The target was a BTB domain-containing protein from Neognathae, possibly a single domain of it. The site lay across strands, helices and adjoining loops, and the binder was a 122-residue nanobody.

Target sequence: MGGRVQISFPQHAAALLESLNLLRLEGKFCDVHVHVGGRIFPAHKSVLAAASPFFHDKLLLQDGARLLLPPAIDPDAFEGLLHLIYSGHGGGAGVPVGGSGGIL

Starting nanobody: QVQLQESGGGLVQAGGSLRLSCAVSGSDFRIHEMDWYRQAPGKQRELVASLYRNGSTEYADSVKGRFTITRDNAKNTVYLQMNSLKPEDTAVYYCHAIVSGRTRGGELESYWGQGTQVTVSS

Co-folded model of the target and the binder:
């Protein structure tokens, strides 16, 4: 019985993402405030950039703690996009295609 | 809760100056960030200036060098000094406060004033 013990963490990615979403919802360890129509959503730059080529490019060009989205973007639709990014559950069809953000 | 009251708006000729004030009141708040927004008729509200708790500031490109946001902690008042005013600066100006660190459903709590009209004639 010497051999090695294999340790695995099934659901590691899902568990990690869930923990990151709880941190986001509590505003913890966030390094960007996304401004949408006067509403403000703390988030993690690394998560946004990893999930979205749009945010990847935007955050490389914008070096700051604030990301100001165009006023045409619906804040409720953006909130739904954040949930999708952090959870993978895309129940909403409200993500605007014609504005910044598109289908990510 | 937090209440914001703007004052100091009015009619001014192009090239002139105005100073807006935002009096902050309430018994259960710590302000993380104070902003000024403006909304011209038929346009969407736009961010003009921000003052962070650490004293740093940010400005929209359209007002850089002409507008200055400052704070007087003894009076619980935030100011927007507006110089070299242009007709394009005509708008209702709103004070906006972000309360420290606390989120509700992943959104920071924030409060708005009722606005003050600034009209710049040519």
């Amino acid at each position: 019985m010497g051999g090695r013990v294999q340790i695995s963490f099934p659901q590691h990615a899902a568990a990690l993402l869930e923990s990151l979403n709880l941190l986001r919802l509590e505003g913890k360890f966030c390094d960007v405030h996304v401004h949408v129509g006067g509403r403000i959503f703390p988030a993690h730059k690394s998560v946004l950039a990893a999930a979205s080529p749009f945010f990847h490019d935007k955050l490389l060009l914008q070096d700051g703690a604030r990301l100001l989205l165009p006023p045409a973007i619906d804040p409720d639709a953006f909130e739904g996009l954040l949930h999708l990014i952090y959870s993978g559950h895309g129940g909403g069809a409200g993500v605007p295609v014609g504005g910044s953000g598109g289908i990510l | 809760q937090v209440q914001l009251q703007e004052s100091g708006g009015g009619l001014v000729q192009a090239g002139g100056s105005l100073r807006l004030s935002c009096a902050v009141s309430g018994s259960d708040f710590r302000i993380h960030e104070m902003d000024w927004y403006r909304q011209a008729p038929g346009k969407q509200r736009e961010l003009v200036a921000s003052l962070y708790r650490n004293g740093s500031t940010e400005y929209a490109d359209s007002v850089k060098g002409r507008f200055t946001i400052t704070r007087d902690n003894a009076k619980n008042t935030v100011y927007l000094q507006m110089n070299s005013l242009k007709p394009e600066d005509t708008a209702v100006y709103y004070c906006h406060a972000i309360v420290s660190g606390r989120t509700r459903g992943g959104e920071l709590e924030s409060y708005w004033g009722q606005g003050t009209q600034v009209t710049v004639s040519s």

All structures and outcomes were computed from models of the complex, not measured. Numbering is sequential along each chain rather than by an antibody scheme, and every change was in the binder.

At the start, binder Glu33 in CDR1 and Ser50, Tyr52 and Glu58 in CDR2 converged on target Arg66. CDR3 lay against target Leu25 and the strand from Arg39 to Pro42.

The first mutant, p.Tyr52Asn/p.Ser110Asp, replaced a tyrosine hydrogen-bonded to target Arg66 and a CDR3 serine that grazed target Gly38. It was inferior to the start by the score and could not be placed reliably. The shorter asparagine may have failed to reach the arginine.

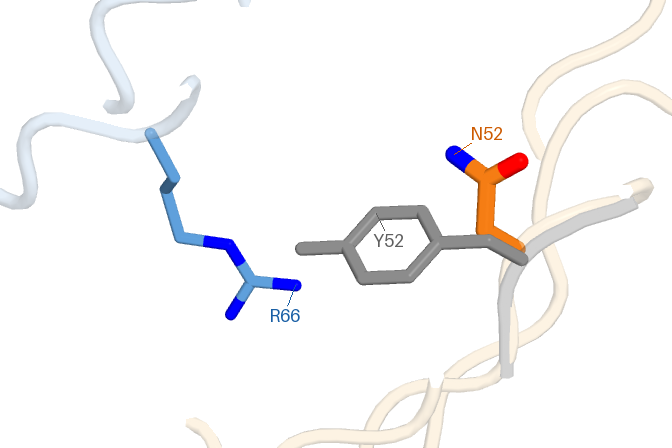
The p.Tyr52Asn change near target Arg66, overlaid on the earlier pose, with the old side chain gray, the new one orange and target residues blue. Only one of the repeated predictions is pictured each time, with dashes for its possible hydrogen bonds; only those that persist from model to model count as bonds in the text.

In p.His96Trp/p.Glu107Asn, both in CDR3, the histidine had brushed target Gly38 and Ile40, while the glutamate had lain against target Phe41 and formed a salt bridge with Arg39. The pair was predicted to be harmful. No dependable pose emerged, perhaps because neutral asparagine could not preserve the charge pairing.

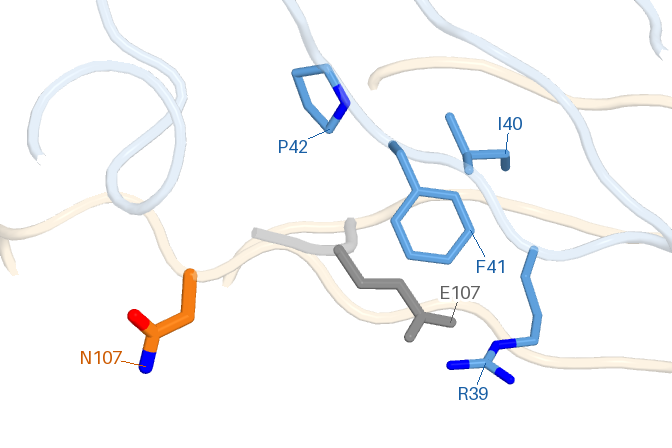
The p.Glu107Asn change on the earlier pose, beside target Arg39, Ile40, Phe41 and Pro42.

With p.His32Lys/p.Gly105Arg, basic side chains replaced a CDR1 histidine resting on target His33 and a CDR3 glycine skimming target Leu25 and Glu79. This mutant was far superior by the score and became the running best. The pose shifted: binder Arg105 settled on target Leu25, while binder Lys32 only grazed target Gly27 and His33. Binder Asp35 gained a salt bridge to target Arg66, and binder Tyr52 met target Ala65. These gains apparently outweighed the contacts lost by binder Gln44, Thr103 and Trp112, and the approach of binder Arg104 to the similarly charged target Arg39.

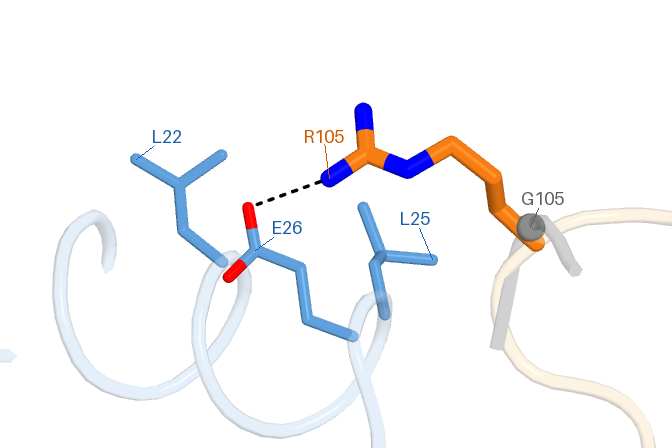
The p.Gly105Arg change with target Leu22, Leu25 and Glu26.

Next, p.Lys32His/p.Gly106Ser reverted the lysine near target Gly27 and His33 and replaced a glycine whose backbone hydrogen-bonded to that of target Leu25. It was predicted to be very harmful, and its placement was uncertain. Such a close backbone approach may have left little room for a side chain.

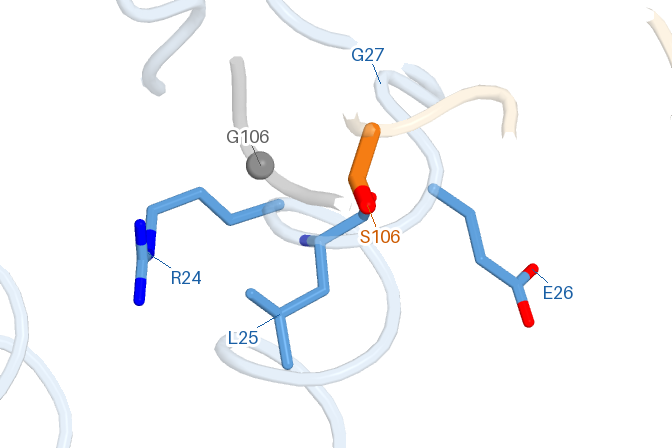
The p.Gly106Ser change on the earlier pose, alongside target Arg24 to Gly27.

Two hydrophobic CDR3 residues changed in p.Ile98Val/p.Leu108Asn. Both had leaned on target Ile40, and the leucine had also touched target His33 and Pro42 and paired backbones with Ile40. By the score, the mutant was far inferior to the running best. It had no reliable pose; a smaller residue and a polar one probably covered this largely nonpolar patch poorly.

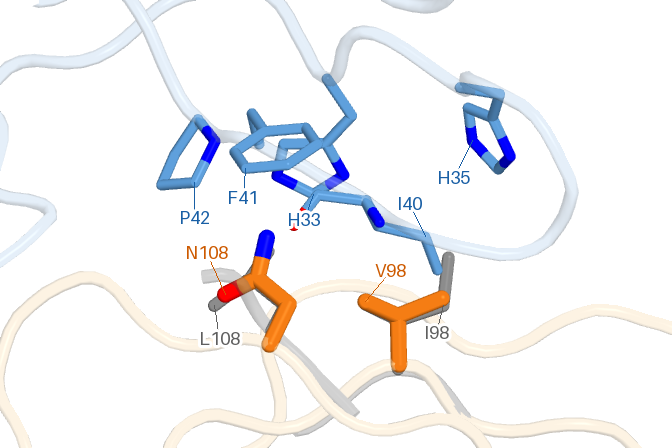
The p.Ile98Val/p.Leu108Asn changes on the earlier pose, near target His33, Ile40 and Pro42.

The mutant p.Arg104Pro/p.Arg105Glu removed two arginines, the first bridged to target Glu79 though close to Arg39, the second lying on target Leu25. Together the changes were predicted to be very harmful. The complex could not be modelled confidently, possibly because a more negative loop was repelled near target Glu26 and Glu79.

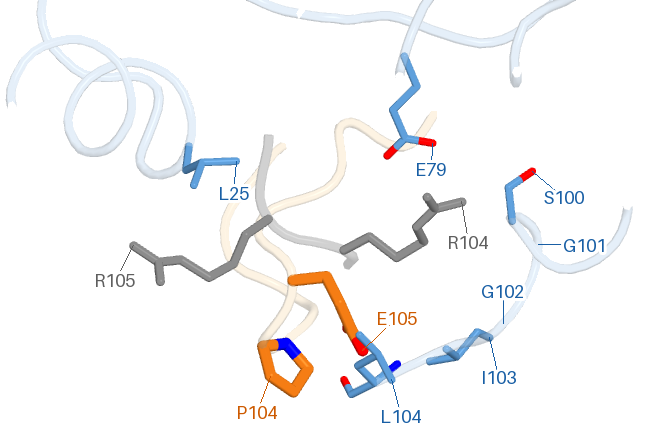
The p.Arg104Pro/p.Arg105Glu changes on the earlier pose, with target Leu25, Glu79 and Ser100 to Leu104.

In p.Asp35Gly/p.Leu108Phe, the aspartate had paired with target Arg66, and the leucine had covered target His33, Ile40 and Pro42. The result was inferior by the score. Binder Phe108 kept the leucine's contacts and added target Gly27, but binder Gly35 made no stable contact, and binder Glu58 lost its hydrogen bond to the backbone of target Ala65. Extra packing seemingly did not repay the lost polar bonds.

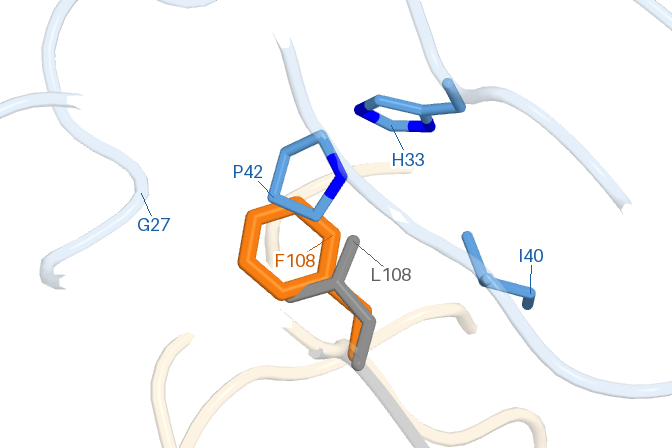
The p.Leu108Phe change among target Gly27, His33, Ile40 and Pro42.

Both residues replaced in p.Arg105Tyr/p.Gly106Ile had held target Leu25, the arginine by packing and the glycine through its backbone. This mutant was far inferior by the score, with no trustworthy pose. Branched isoleucine may have obstructed the backbone hydrogen bond.

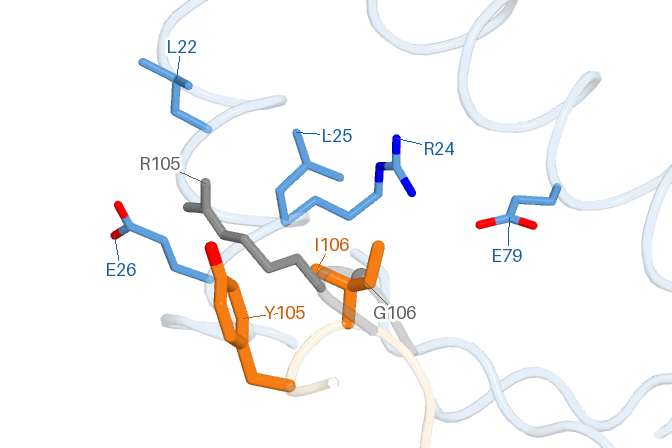
The p.Arg105Tyr/p.Gly106Ile changes near target Arg24, Leu25, Glu26 and Glu79.

The mutant p.Lys32His/p.Arg104Pro recombined earlier changes, at the lysine grazing target Gly27 and His33 and the arginine bridged to target Glu79. It was predicted to be harmless but no better, so the running best stood. Binder His32 rested on target Gly27, binder Pro104 brushed target Leu25, and binder Arg105 lost its packing there. This tolerance suggested that binder Ser106 and Glu105 had been the costly partners earlier.

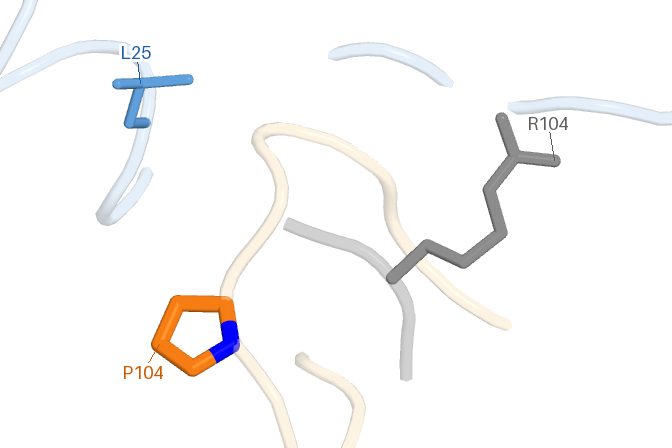
The p.Arg104Pro change by target Leu25, with the old binder overlaid on the new pose.

Neither residue altered by p.Asn54Ser/p.Thr103Gly, in CDR2 and CDR3 respectively, had a lasting contact with the target. The pair was predicted to be helpful and was carried forward. The new residues had no such contact either, so the interface did not explain the gain.

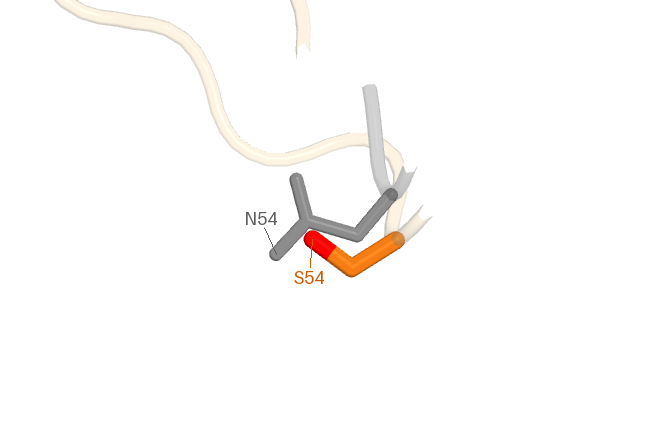
The p.Asn54Ser change, with no target residue near enough to draw.

Side chains grew in p.Gly106Ala/p.Leu108Trp, at the two residues that paired backbones with target Leu25 and Ile40. Against the new running best, the mutant was far inferior by the score. Binder Trp108 retained the leucine's contacts, but binder Ala106 lost the hydrogen bond and only skimmed the surface. Binder Glu58 also lost its bonds to target Ala65 and Arg66, and binder Arg104 its bridge to target Glu79. Even a methyl group may have been too much at position 106.

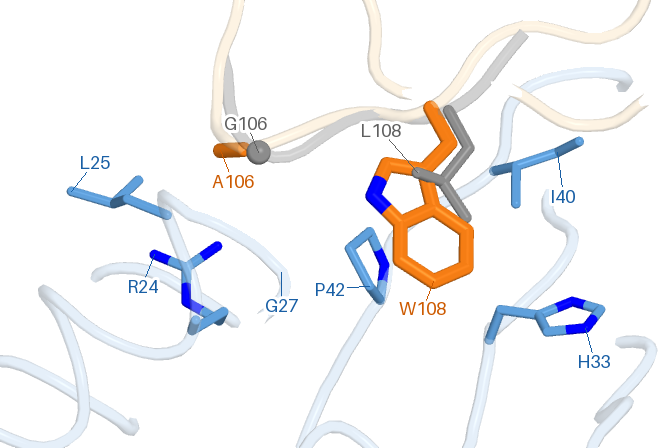
The p.Gly106Ala/p.Leu108Trp changes with target Leu25, His33, Ile40 and Pro42.

In p.Tyr52Gln/p.Arg105Phe, the tyrosine had rested on target Ala65, and the arginine on target Leu25, by then with a salt bridge to Glu26. These changes were predicted to be very harmful. Binder Gln52 still reached the alanine, but binder Phe105 made only glancing contacts. Target Arg66 gained binder Tyr37 while losing binder Ser50 and Glu58, and the bridge to target Glu79 broke. Weaker charge pairing was a plausible cause.

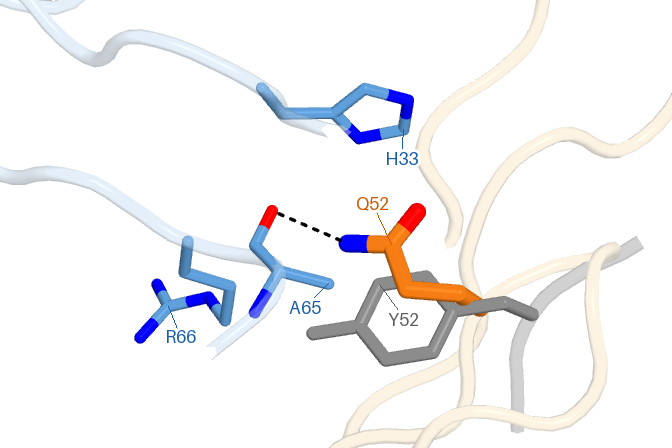
The p.Tyr52Gln change beside target His33, Ala65 and Arg66.

The same tyrosine on target Ala65 changed in p.Tyr52Phe/p.Arg53Ser, along with an arginine that had no consistent target partner. Superior by the score, this mutant became the running best. Binder Phe52 stayed on the alanine, and binder Glu107 gained packing against target Arg39. The ring seemed sufficient without its hydroxyl, although neither change could be credited alone.

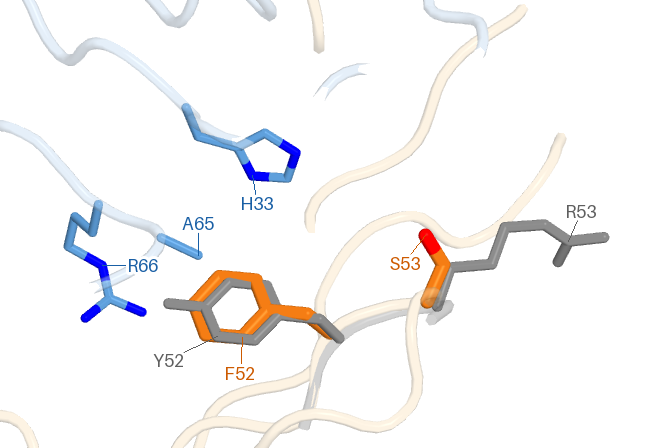
The p.Tyr52Phe/p.Arg53Ser changes beside target His33, Ala65 and Arg66.

Then p.Phe52Ser/p.Leu108Phe replaced the ring on target Ala65 and the leucine on target His33, Ile40 and Pro42. The combination was predicted to be very harmful. Binder Phe108 again added target Gly27, while binder Lys32 lost a hydrogen bond it had acquired to that glycine's backbone. Binder Ser52 held no contact, probably being too short to substitute for the ring.

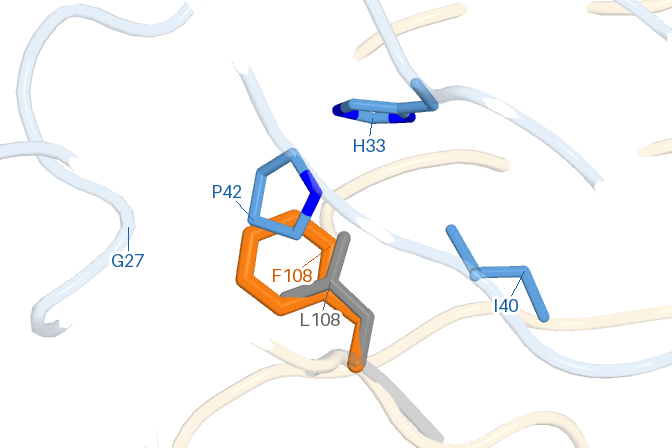
The p.Leu108Phe change against target Gly27, His33, Ile40 and Pro42.

Two charges were neutralized in p.Asp35Ser/p.Arg105Gln: the aspartate paired with target Arg66 and the arginine on target Leu25. By the score, the mutant was inferior. Binder Gln105 preserved the packing, whereas binder Ser35 scarcely reached target Arg66, which pointed to the missing salt bridge as a likely cost.

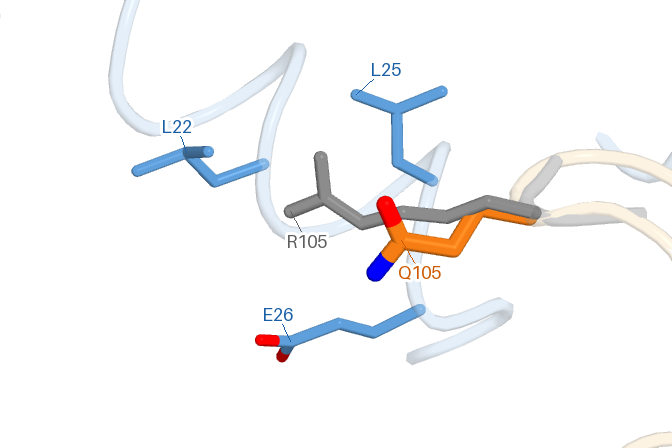
The p.Arg105Gln change with target Leu22, Leu25 and Glu26.

In p.Glu107Asp/p.Ser110Glu, the glutamate had engaged target Arg39 and Phe41, and the serine had lightly touched target Ile40. This mutant was far inferior by the score. In a shifted pose, binder Asp107 merely brushed target Gly27 and Lys28, while binder Glu110 lay on target Ile40 and hydrogen-bonded to His33 and His35. Binder Lys32, Glu33 and Glu58 lost hydrogen bonds. Keeping the charge at position 107 was apparently not enough, though the new glutamate may also have driven the shift.

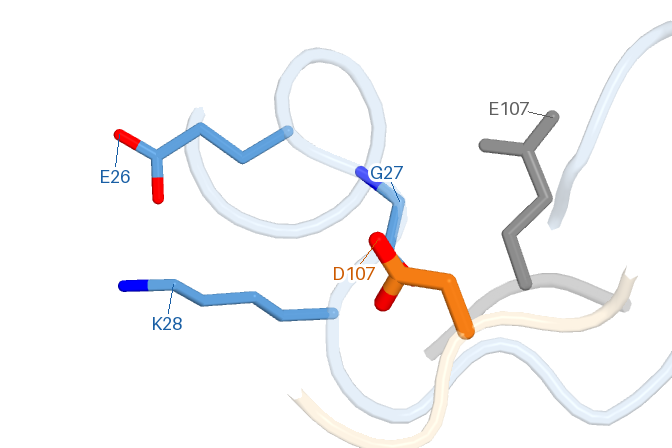
The p.Glu107Asp change near target Glu26, Gly27 and Lys28, with the old binder overlaid on the new pose.

The mutant p.Glu107Thr/p.Leu108Val shortened the neighbours that together covered target Arg39 to Pro42. It was predicted to be very harmful and yielded no convincing pose. Short, branched side chains presumably sacrificed both the salt bridge and the reach needed for packing.

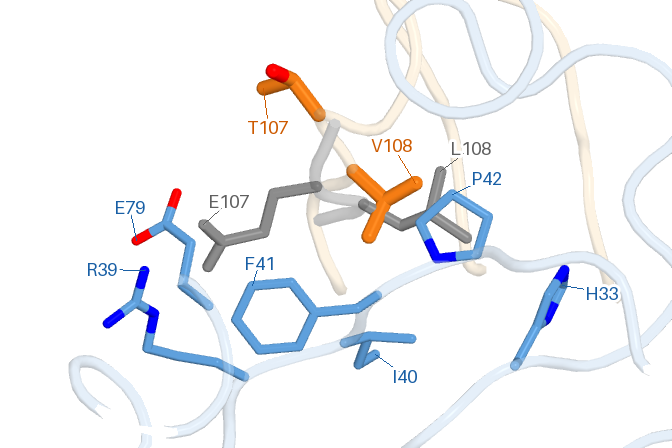
The p.Glu107Thr/p.Leu108Val changes on the earlier pose, with target His33, Arg39 to Pro42 and Glu79.

The best design overall carried p.His32Lys/p.Tyr52Phe/p.Arg53Ser/p.Asn54Ser/p.Thr103Gly/p.Gly105Arg. It was far superior to the start by the score, and its interface was predicted with confidence.

Final nanobody: QVQLQESGGGLVQAGGSLRLSCAVSGSDFRIKEMDWYRQAPGKQRELVASLFSSGSTEYADSVKGRFTITRDNAKNTVYLQMNSLKPEDTAVYYCHAIVSGRGRRGELESYWGQGTQVTVSS

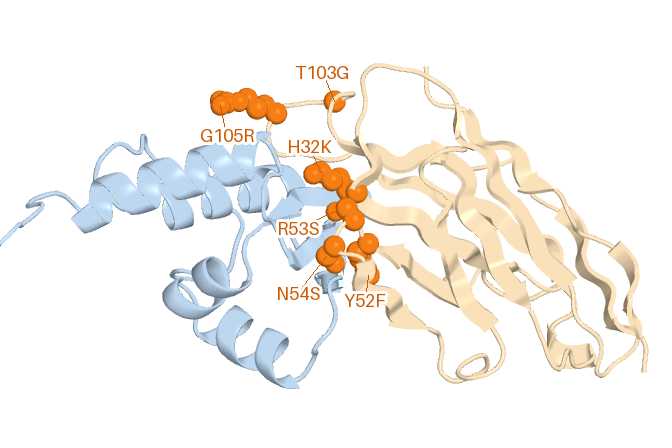
The final complex, with the target pale blue, the binder pale orange and side chains differing from the start as orange spheres.

The predictions favored an acidic, polar cluster around target Arg66, supplied by binder Glu33, Asp35, Ser50 and Glu58, with an aromatic ring at binder position 52 on target Ala65. In CDR3 they favored aliphatic Ile98 and Leu108 over target Ile40, the long acidic Glu107 against target Arg39 and Phe41, and Arg105 and Gly106 on target Leu25, with backbone hydrogen bonds from binder positions 106 and 108. Binder positions 32 and 104 were more forgiving. Because changes always came in pairs, what to avoid remained an inference: any side chain at 106, shorter residues at 107, smaller or aromatic replacements for leucine at 108, loss of the ring at 52, and loss of the acid at 35 or the arginine at 105.